The target is a Phage-Barnase-EndoU-ColicinE5/D-RelE like nuclease 3 domain-containing protein from Methanolobus, or possibly one domain of it: MKDMDIYTFGKILSEIKIDDIEESDHFIDRDRVRLRMGIENLYVFINRNTPVAILKQSTGKFKVMYEYSKEYDLSIVFSVKQRNPLKLILVTCFKEYSKERIR

The starting binder is an antibody Fv: VH: EVQLQQSGGELAKPGASVKMSCKSSGYTSTNYYLHWAKQAAGAGLEWIGYINPLTGKTAYNAAFKGKATLAADKSSSTAYMAAAALTSEDSAVYYCARDRRNALDYWGQGTTLTVSS VL: DVLMTQAPLTLPVSLGDQASISCRSSQALVDPLGESNLEWYLQKPGQSPALLIYKASNRASGVPDRFSGSGSGTDFTLKISRVEAEDLGVYYCFQGVYVNLTFGGGTKLEIK

Numbering is sequential along each chain. Binder residues are labelled heavy or light, and all others belong to the target. Every structure and effect on binding here comes from prediction, with nothing measured in a laboratory.

The site centres on a target helix carrying Glu40, Asn41, Phe45, Asn47 and Arg48. The heavy chain grips its end and reaches across to Glu67 and the following loop. The light chain meets the helix's other end and a largely hydrophobic patch around Tyr68, Leu74 and Phe94.

The first candidate has glutamine in place of heavy Asp99, which forms a salt bridge with Arg48. Predicted affinity falls sharply, and no reliable pose emerges. Glutamine can hydrogen-bond but is neutral, so the lost charge pairing is a likely cause.

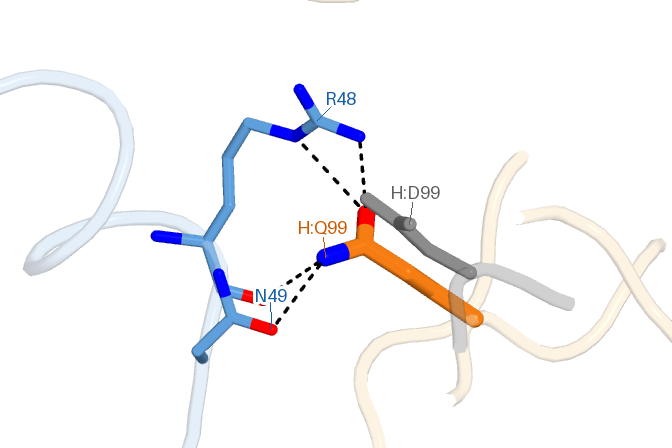
Glutamine in place of heavy Asp99 near Arg48 and Asn49, with the old side chain gray, the new one orange and the target blue. Here and below, any dashes link polar atoms that lie close in one sampled model; the text follows the consensus of the predictions, so the two can differ.

Next comes tyrosine in place of heavy Arg101, which lies along Glu67 through Lys70, pairs with Glu67 and hydrogen-bonds to the Ser69 backbone. Predicted binding is essentially unchanged, and the starting design remains the running best. Tyrosine covers the same stretch without those polar bonds, while heavy Tyr32 picks up a hydrogen bond to Glu67. That compensation may make the charge dispensable.

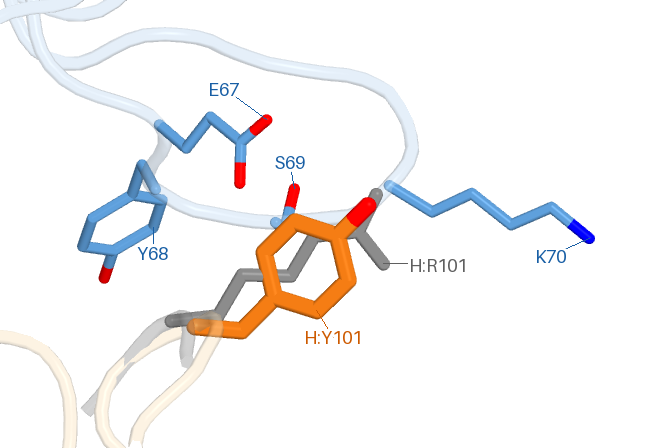
Tyrosine in place of heavy Arg101, beside Glu67, Tyr68, Ser69 and Lys70.

Another candidate puts glutamate in place of heavy Thr55, threonine in place of light Val30, leucine in place of light Val97 and isoleucine in place of light Val99. Heavy Thr55 grazes Ser14, light Val30 bonds to Asn41 through its backbone, light Val97 rests against Asn41, and light Val99 brushes Glu40 and Val44. The modelled interaction gets much weaker, with no trustworthy pose. Crowding near Asn41 is possible, but no substitution can be singled out.

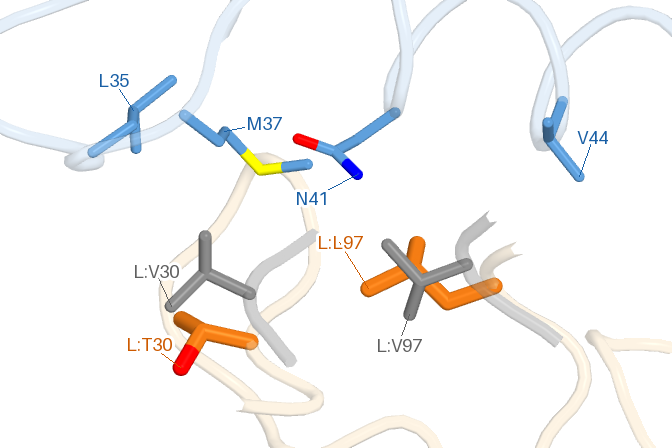
Leucine in place of light Val97 and threonine in place of light Val30, with Leu35, Met37, Asn41 and Val44.

Leucine then goes in place of heavy Tyr50, light Gly96 and light Val97 together. The tyrosine leans on Asn47 and bonds to its backbone, the glycine's backbone bonds to Arg48, and the valine contacts Asn41. This is predicted to destabilize the complex severely, leaving the pose uncertain. Leucine lacks tyrosine's hydroxyl and may not fit where glycine sits.

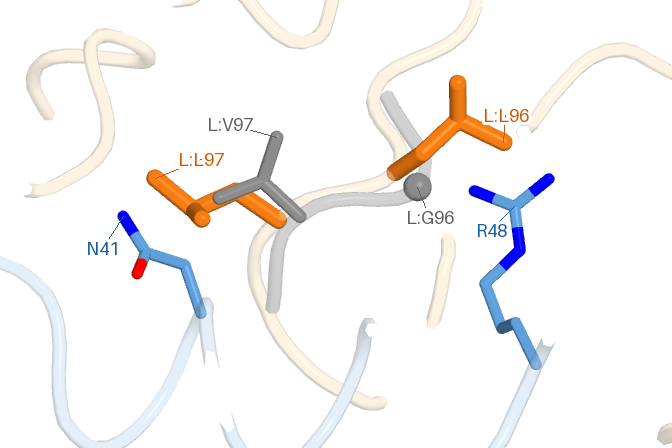
Leucine in place of light Gly96 and light Val97, overlaid on the earlier pose with Asn41 and Arg48.

The following candidate has alanine in place of heavy Thr30, tryptophan in place of heavy His35, tyrosine in place of light Lys55 and tryptophan in place of light Gly96. The heavy residues skim Thr50 and Arg48 respectively. Light Lys55 lies against Tyr68 and bonds to its backbone, while light Gly96 bonds to Arg48. The predicted effect is strongly negative, and no dependable pose forms. Tryptophans on both chains could overfill the space around Arg48.

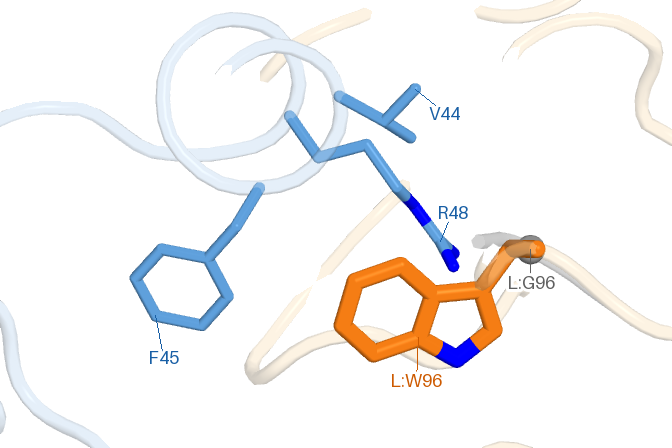
Tryptophan in place of light Gly96, near Val44, Phe45 and Arg48.

Now asparagine goes in place of heavy Thr30, glutamine in place of heavy Ala103 and isoleucine in place of light Glu35. The originals only graze Thr50, Arg48 and Tyr68 respectively. Predicted binding is weaker. The replacements remain just as peripheral, and new hydrogen bonds appear from heavy Asn31 to Thr50 and from heavy Lys57 to Ser14, so the contacts do not explain the decline.

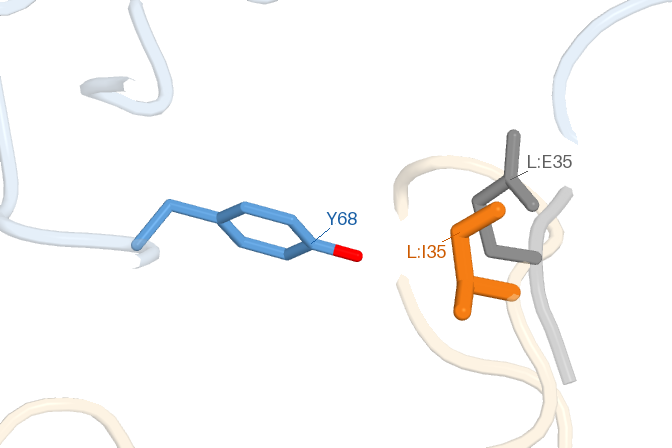
Isoleucine in place of light Glu35, beside Tyr68.

The next set is asparagine in place of heavy Tyr32, proline in place of heavy Arg101 and tyrosine in place of light Leu33. Heavy Tyr32 brushes Glu67, heavy Arg101 lines the loop beyond it, and light Leu33 nestles among Tyr68, Leu74, Phe94 and Lys95. Predicted affinity falls steeply, with no credible pose. Proline could distort the heavy loop, or tyrosine could be too large for leucine's niche.

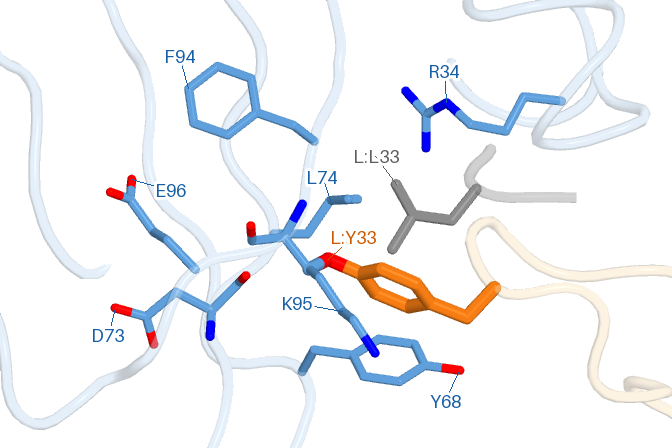
Tyrosine in place of light Leu33, among residues including Tyr68, Leu74, Phe94 and Lys95.

Tyrosine in place of heavy Arg101 returns, now with leucine in place of heavy Tyr33 and alanine in place of heavy Asp99. Heavy Tyr33 covers Asn47 through Asn49 and bonds to the Asn47 backbone, while heavy Asp99 and heavy Arg101 pair with Arg48 and Glu67. The modelled interaction gets far weaker. The leucine contacts only Arg48, the alanine holds nothing steadily, and the tyrosine still lines its loop. Light Glu35 gains a salt bridge to Lys95, but light Lys55 and light Tyr98 lose contacts. Since the tyrosine was harmless alone, suspicion falls on the other substitutions, particularly the loss of the acid.

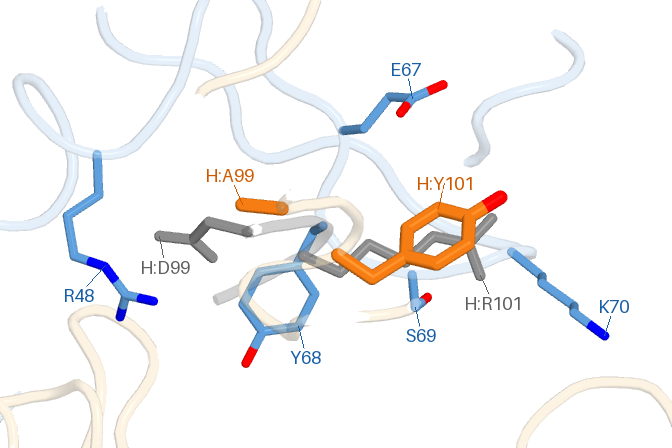
Tyrosine in place of heavy Arg101 and alanine in place of heavy Asp99, with Arg48 and Glu67 through Lys70.

Another combination has arginine in place of heavy Asn31, methionine in place of heavy Leu34, asparagine in place of heavy Leu54 and leucine in place of light Val99. Heavy Asn31 and heavy Leu54 skim Thr50, heavy Leu34 has no lasting target contact, and light Val99 brushes Glu40 and Val44. Predicted affinity rises, making this the running best. Heavy Arg31 hydrogen-bonds with Thr50 and lies against it and Val52, while the other replacements touch little or nothing. Heavy Tyr32 also bonds to Glu67, though light Leu101 eases off Arg48. Arginine's reach is a plausible explanation, but it is not tested alone.

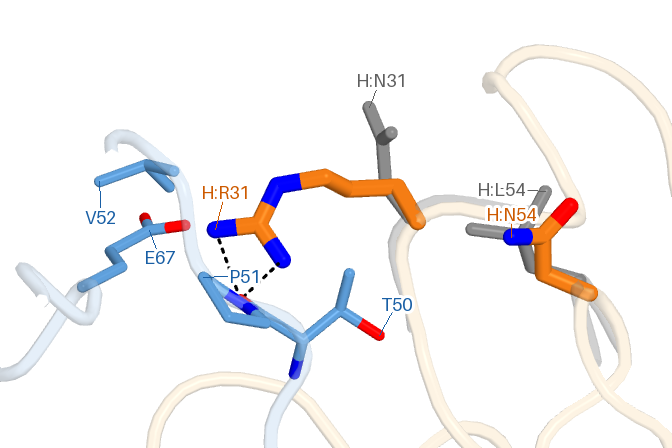
Arginine in place of heavy Asn31 and asparagine in place of heavy Leu54, with Thr50, Pro51, Val52 and Glu67.

On that background, asparagine goes in place of heavy Lys57, which hydrogen-bonds to Asn47 and the Ile16 backbone. The predicted effect is negative. Asparagine keeps the Asn47 bond but seems too short to reach Ile16. Heavy Tyr32 also releases Glu67, and new contacts to Arg48 from heavy Asp99 and light Glu39 apparently do not compensate.

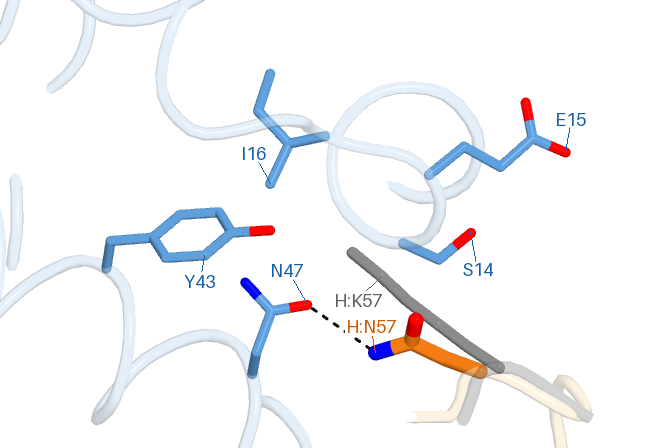
Asparagine in place of heavy Lys57, near Ser14, Glu15, Ile16, Tyr43 and Asn47.

Next are lysine in place of heavy Arg100, threonine in place of light Pro32, leucine in place of light Tyr98 and arginine in place of light Leu101. Heavy Arg100 pairs with Glu67, and light Pro32 sits against Leu42, Phe45 and Leu74. Light Tyr98 covers Glu40 and Asn41, and light Leu101 grazes Val44 and Arg48. Predicted binding is much weaker, and the pose is unresolved. A hydroxyl in the hydrophobic patch or a positive charge beside Arg48 could each be costly.

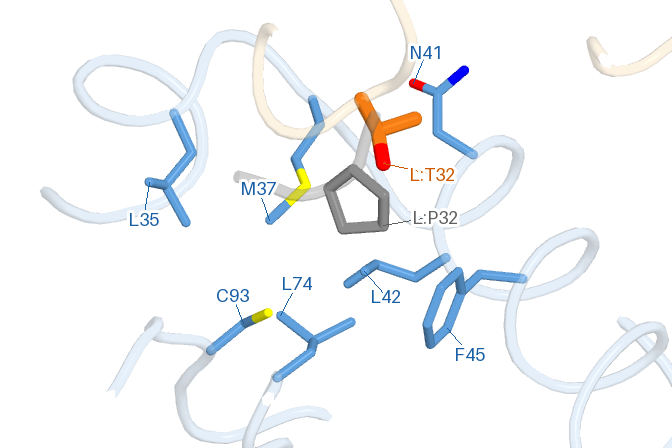
Threonine in place of light Pro32, among residues including Met37, Leu42, Phe45 and Leu74.

A further candidate has alanine in place of heavy Lys57, glutamate in place of heavy Asp99, leucine in place of heavy Arg100 and threonine in place of heavy Asn102. The lysine bonds to Ile16 and Asn47, the aspartate and arginine pair with Arg48 and Glu67, and the asparagine bonds to Asn49 while touching Phase45's ring and Arg48. These substitutions are predicted to destabilize the complex greatly, yielding no reliable pose. Disturbing so many polar contacts together may be too much, though their shares are unknown.

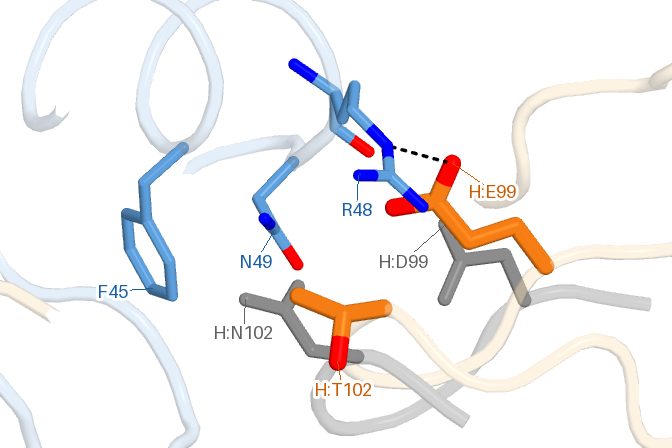
Threonine in place of heavy Asn102 and glutamate in place of heavy Asp99, with Phe45, Arg48 and Asn49.

Then come isoleucine in place of heavy Arg101, glutamine in place of light Glu39 and phenylalanine in place of light Gly96. The arginine runs along Glu67 through Lys70, the glutamate skims Arg48, and the glycine bonds to Arg48. Predicted affinity falls a long way, without a convincing pose. Every candidate enlarging light Gly96 has fared this way, suggesting tight space, although other substitutions always accompany it.

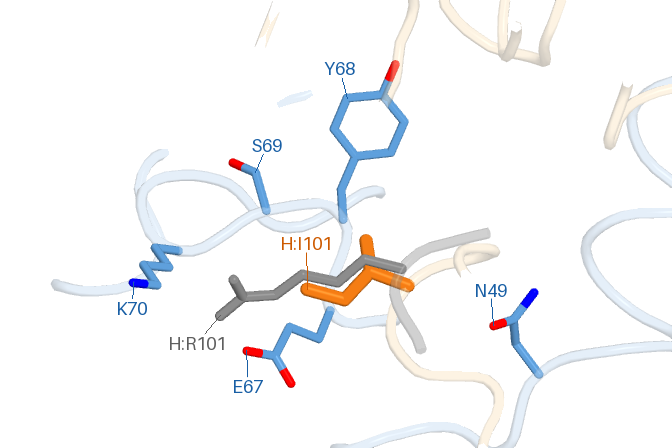
Isoleucine in place of heavy Arg101, with Asn49 and Glu67 through Lys70.

Threonine now goes in place of heavy Tyr33, whose ring spans Asn47 through Asn49 and whose hydrogen bond goes to the Asn47 backbone. The modelled interaction gets stronger, and this becomes the running best. Threonine touches Arg48 and bonds to its backbone. Heavy Asn52 gains a bond to Thr50, heavy Thr55 settles against Ser14 and heavy Lys57 against Asn47, although heavy Tyr50 loses its Asn47 bond. The smaller side chain may let the neighbouring loop approach more closely, while offering a hydroxyl that the earlier leucine lacks.

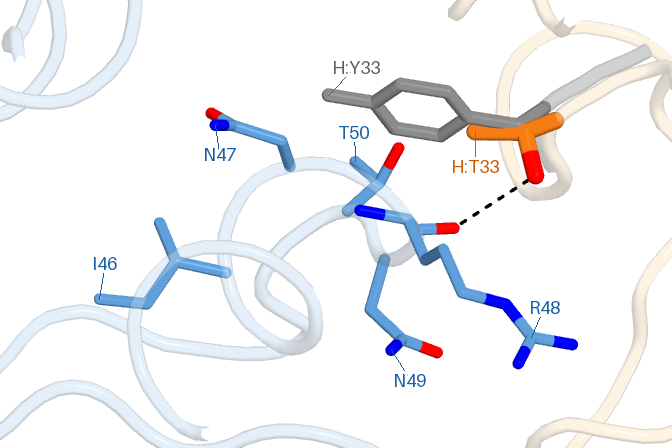
Threonine in place of heavy Tyr33, beside Ile46 through Thr50.

The next substitution is serine in place of heavy Thr55, which now rests on Ser14. Predicted binding holds about level, so threonine stays. Serine only brushes Ser14, suggesting that the methyl group's contact is worth little.

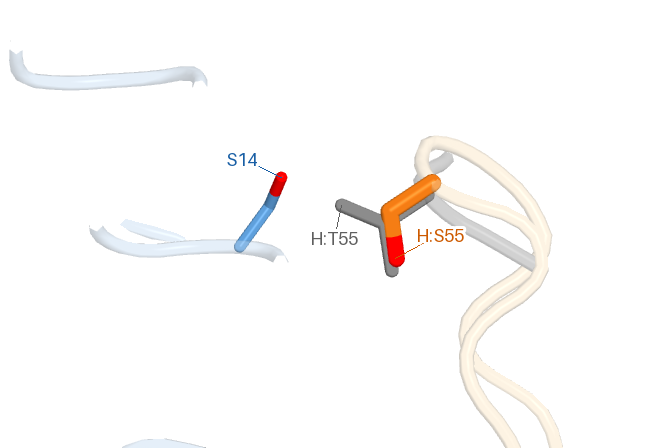
Serine in place of heavy Thr55, beside Ser14.

Another candidate has aspartate in place of heavy Asn102, which touches Phe45 and Arg48 and bonds to Asn49. The predicted effect is heavily negative. Yet aspartate keeps those contacts and adds a salt bridge to Arg48, while light Lys55 loses its bond to Tyr68. Burying a charge beside Phe45, with heavy Asp99 already serving Arg48, may cost more than the new pairing returns.

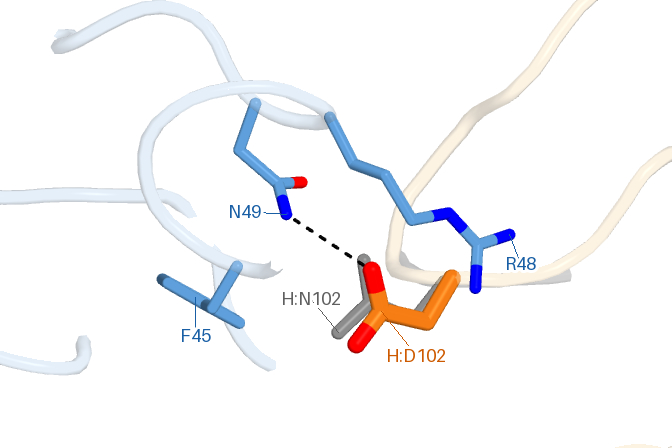
Aspartate in place of heavy Asn102, with Phe45, Arg48 and Asn49.

Glutamate in place of heavy Asp99 comes back, alongside leucine in place of light Val30 and serine in place of light Leu101. The aspartate pairs with Arg48, the valine's backbone bonds to Asn41, and light Leu101 grazes Val44. The set is predicted to stabilize the complex and becomes the running best. Glutamate preserves the salt bridge, so it probably does not explain the earlier collapse by itself. Light Leu30 loses the Asn41 bond and skims Arg36, Met37 and Asn41, while light Ser101 brushes Arg48. Heavy Asn52 switches its bond from Thr50 to the Asn47 backbone, heavy Asn54 meets Thr50 and heavy Lys57 meets Glu15, as heavy Thr33 and heavy Tyr50 give up some packing. The gain may reflect this broader resettling, with no substitution individually responsible.

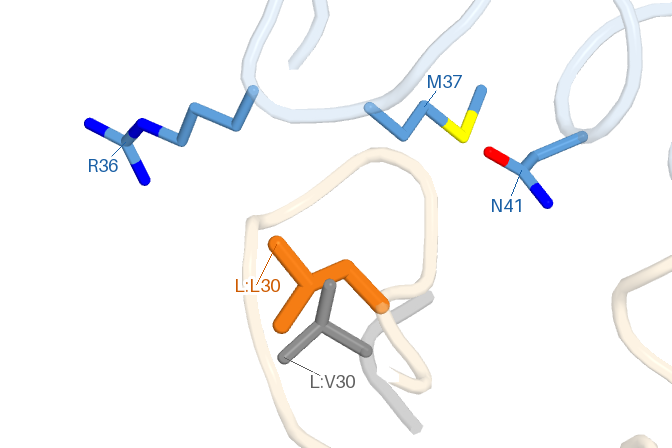
Leucine in place of light Val30, near Arg36, Met37 and Asn41.

That candidate is the best overall, with a confidently modelled interface and far stronger predicted binding than the start. It carries heavy Arg31, Thr33, Met34, Asn54 and Glu99, plus light Leu30, Leu99 and Ser101.

Its sequence is: VH: EVQLQQSGGELAKPGASVKMSCKSSGYTSTRYTMHWAKQAAGAGLEWIGYINPNTGKTAYNAAFKGKATLAADKSSSTAYMAAAALTSEDSAVYYCARERRNALDYWGQGTTLTVSS VL: DVLMTQAPLTLPVSLGDQASISCRSSQALLDPLGESNLEWYLQKPGQSPALLIYKASNRASGVPDRFSGSGSGTDFTLKISRVEAEDLGVYYCFQGVYLNSTFGGGTKLEIK

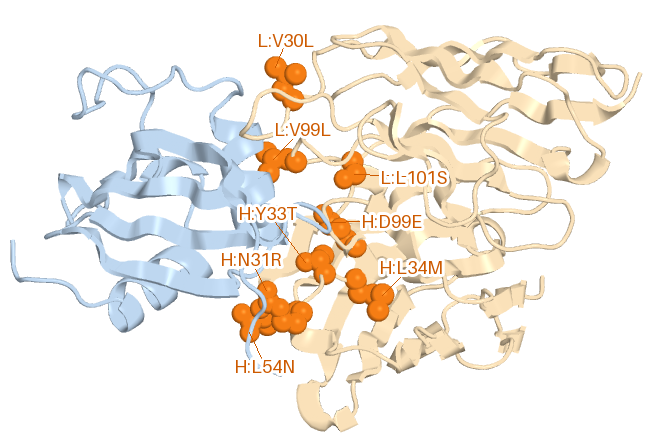
The whole final complex, with the target pale blue, the binder pale orange and side chains that differ from the start as orange spheres.

For this target, the predictions favor building around Arg48, with an acid at heavy position 99, neutral asparagine at heavy 102 and a small hydroxyl-bearing side chain at heavy 33. They favor lysine's reach at heavy 57 for Ile16 and Asn47 and, less certainly, arginine at heavy 31 for Thr50 through Val52. Heavy Arg100 pairs with Glu67, while heavy 101 can cover the adjoining loop with arginine or tyrosine. Light Pro32 and light Leu33 supply compact hydrophobic contact around Phe45, Leu74 and Phe94, and light Gly96 seems best left small, though these positions are only varied in combination. The predictions argue against neutralizing heavy 99, adding an acid at heavy 102, shortening heavy 57 and, more tentatively, crowding Arg48 with bulky side chains.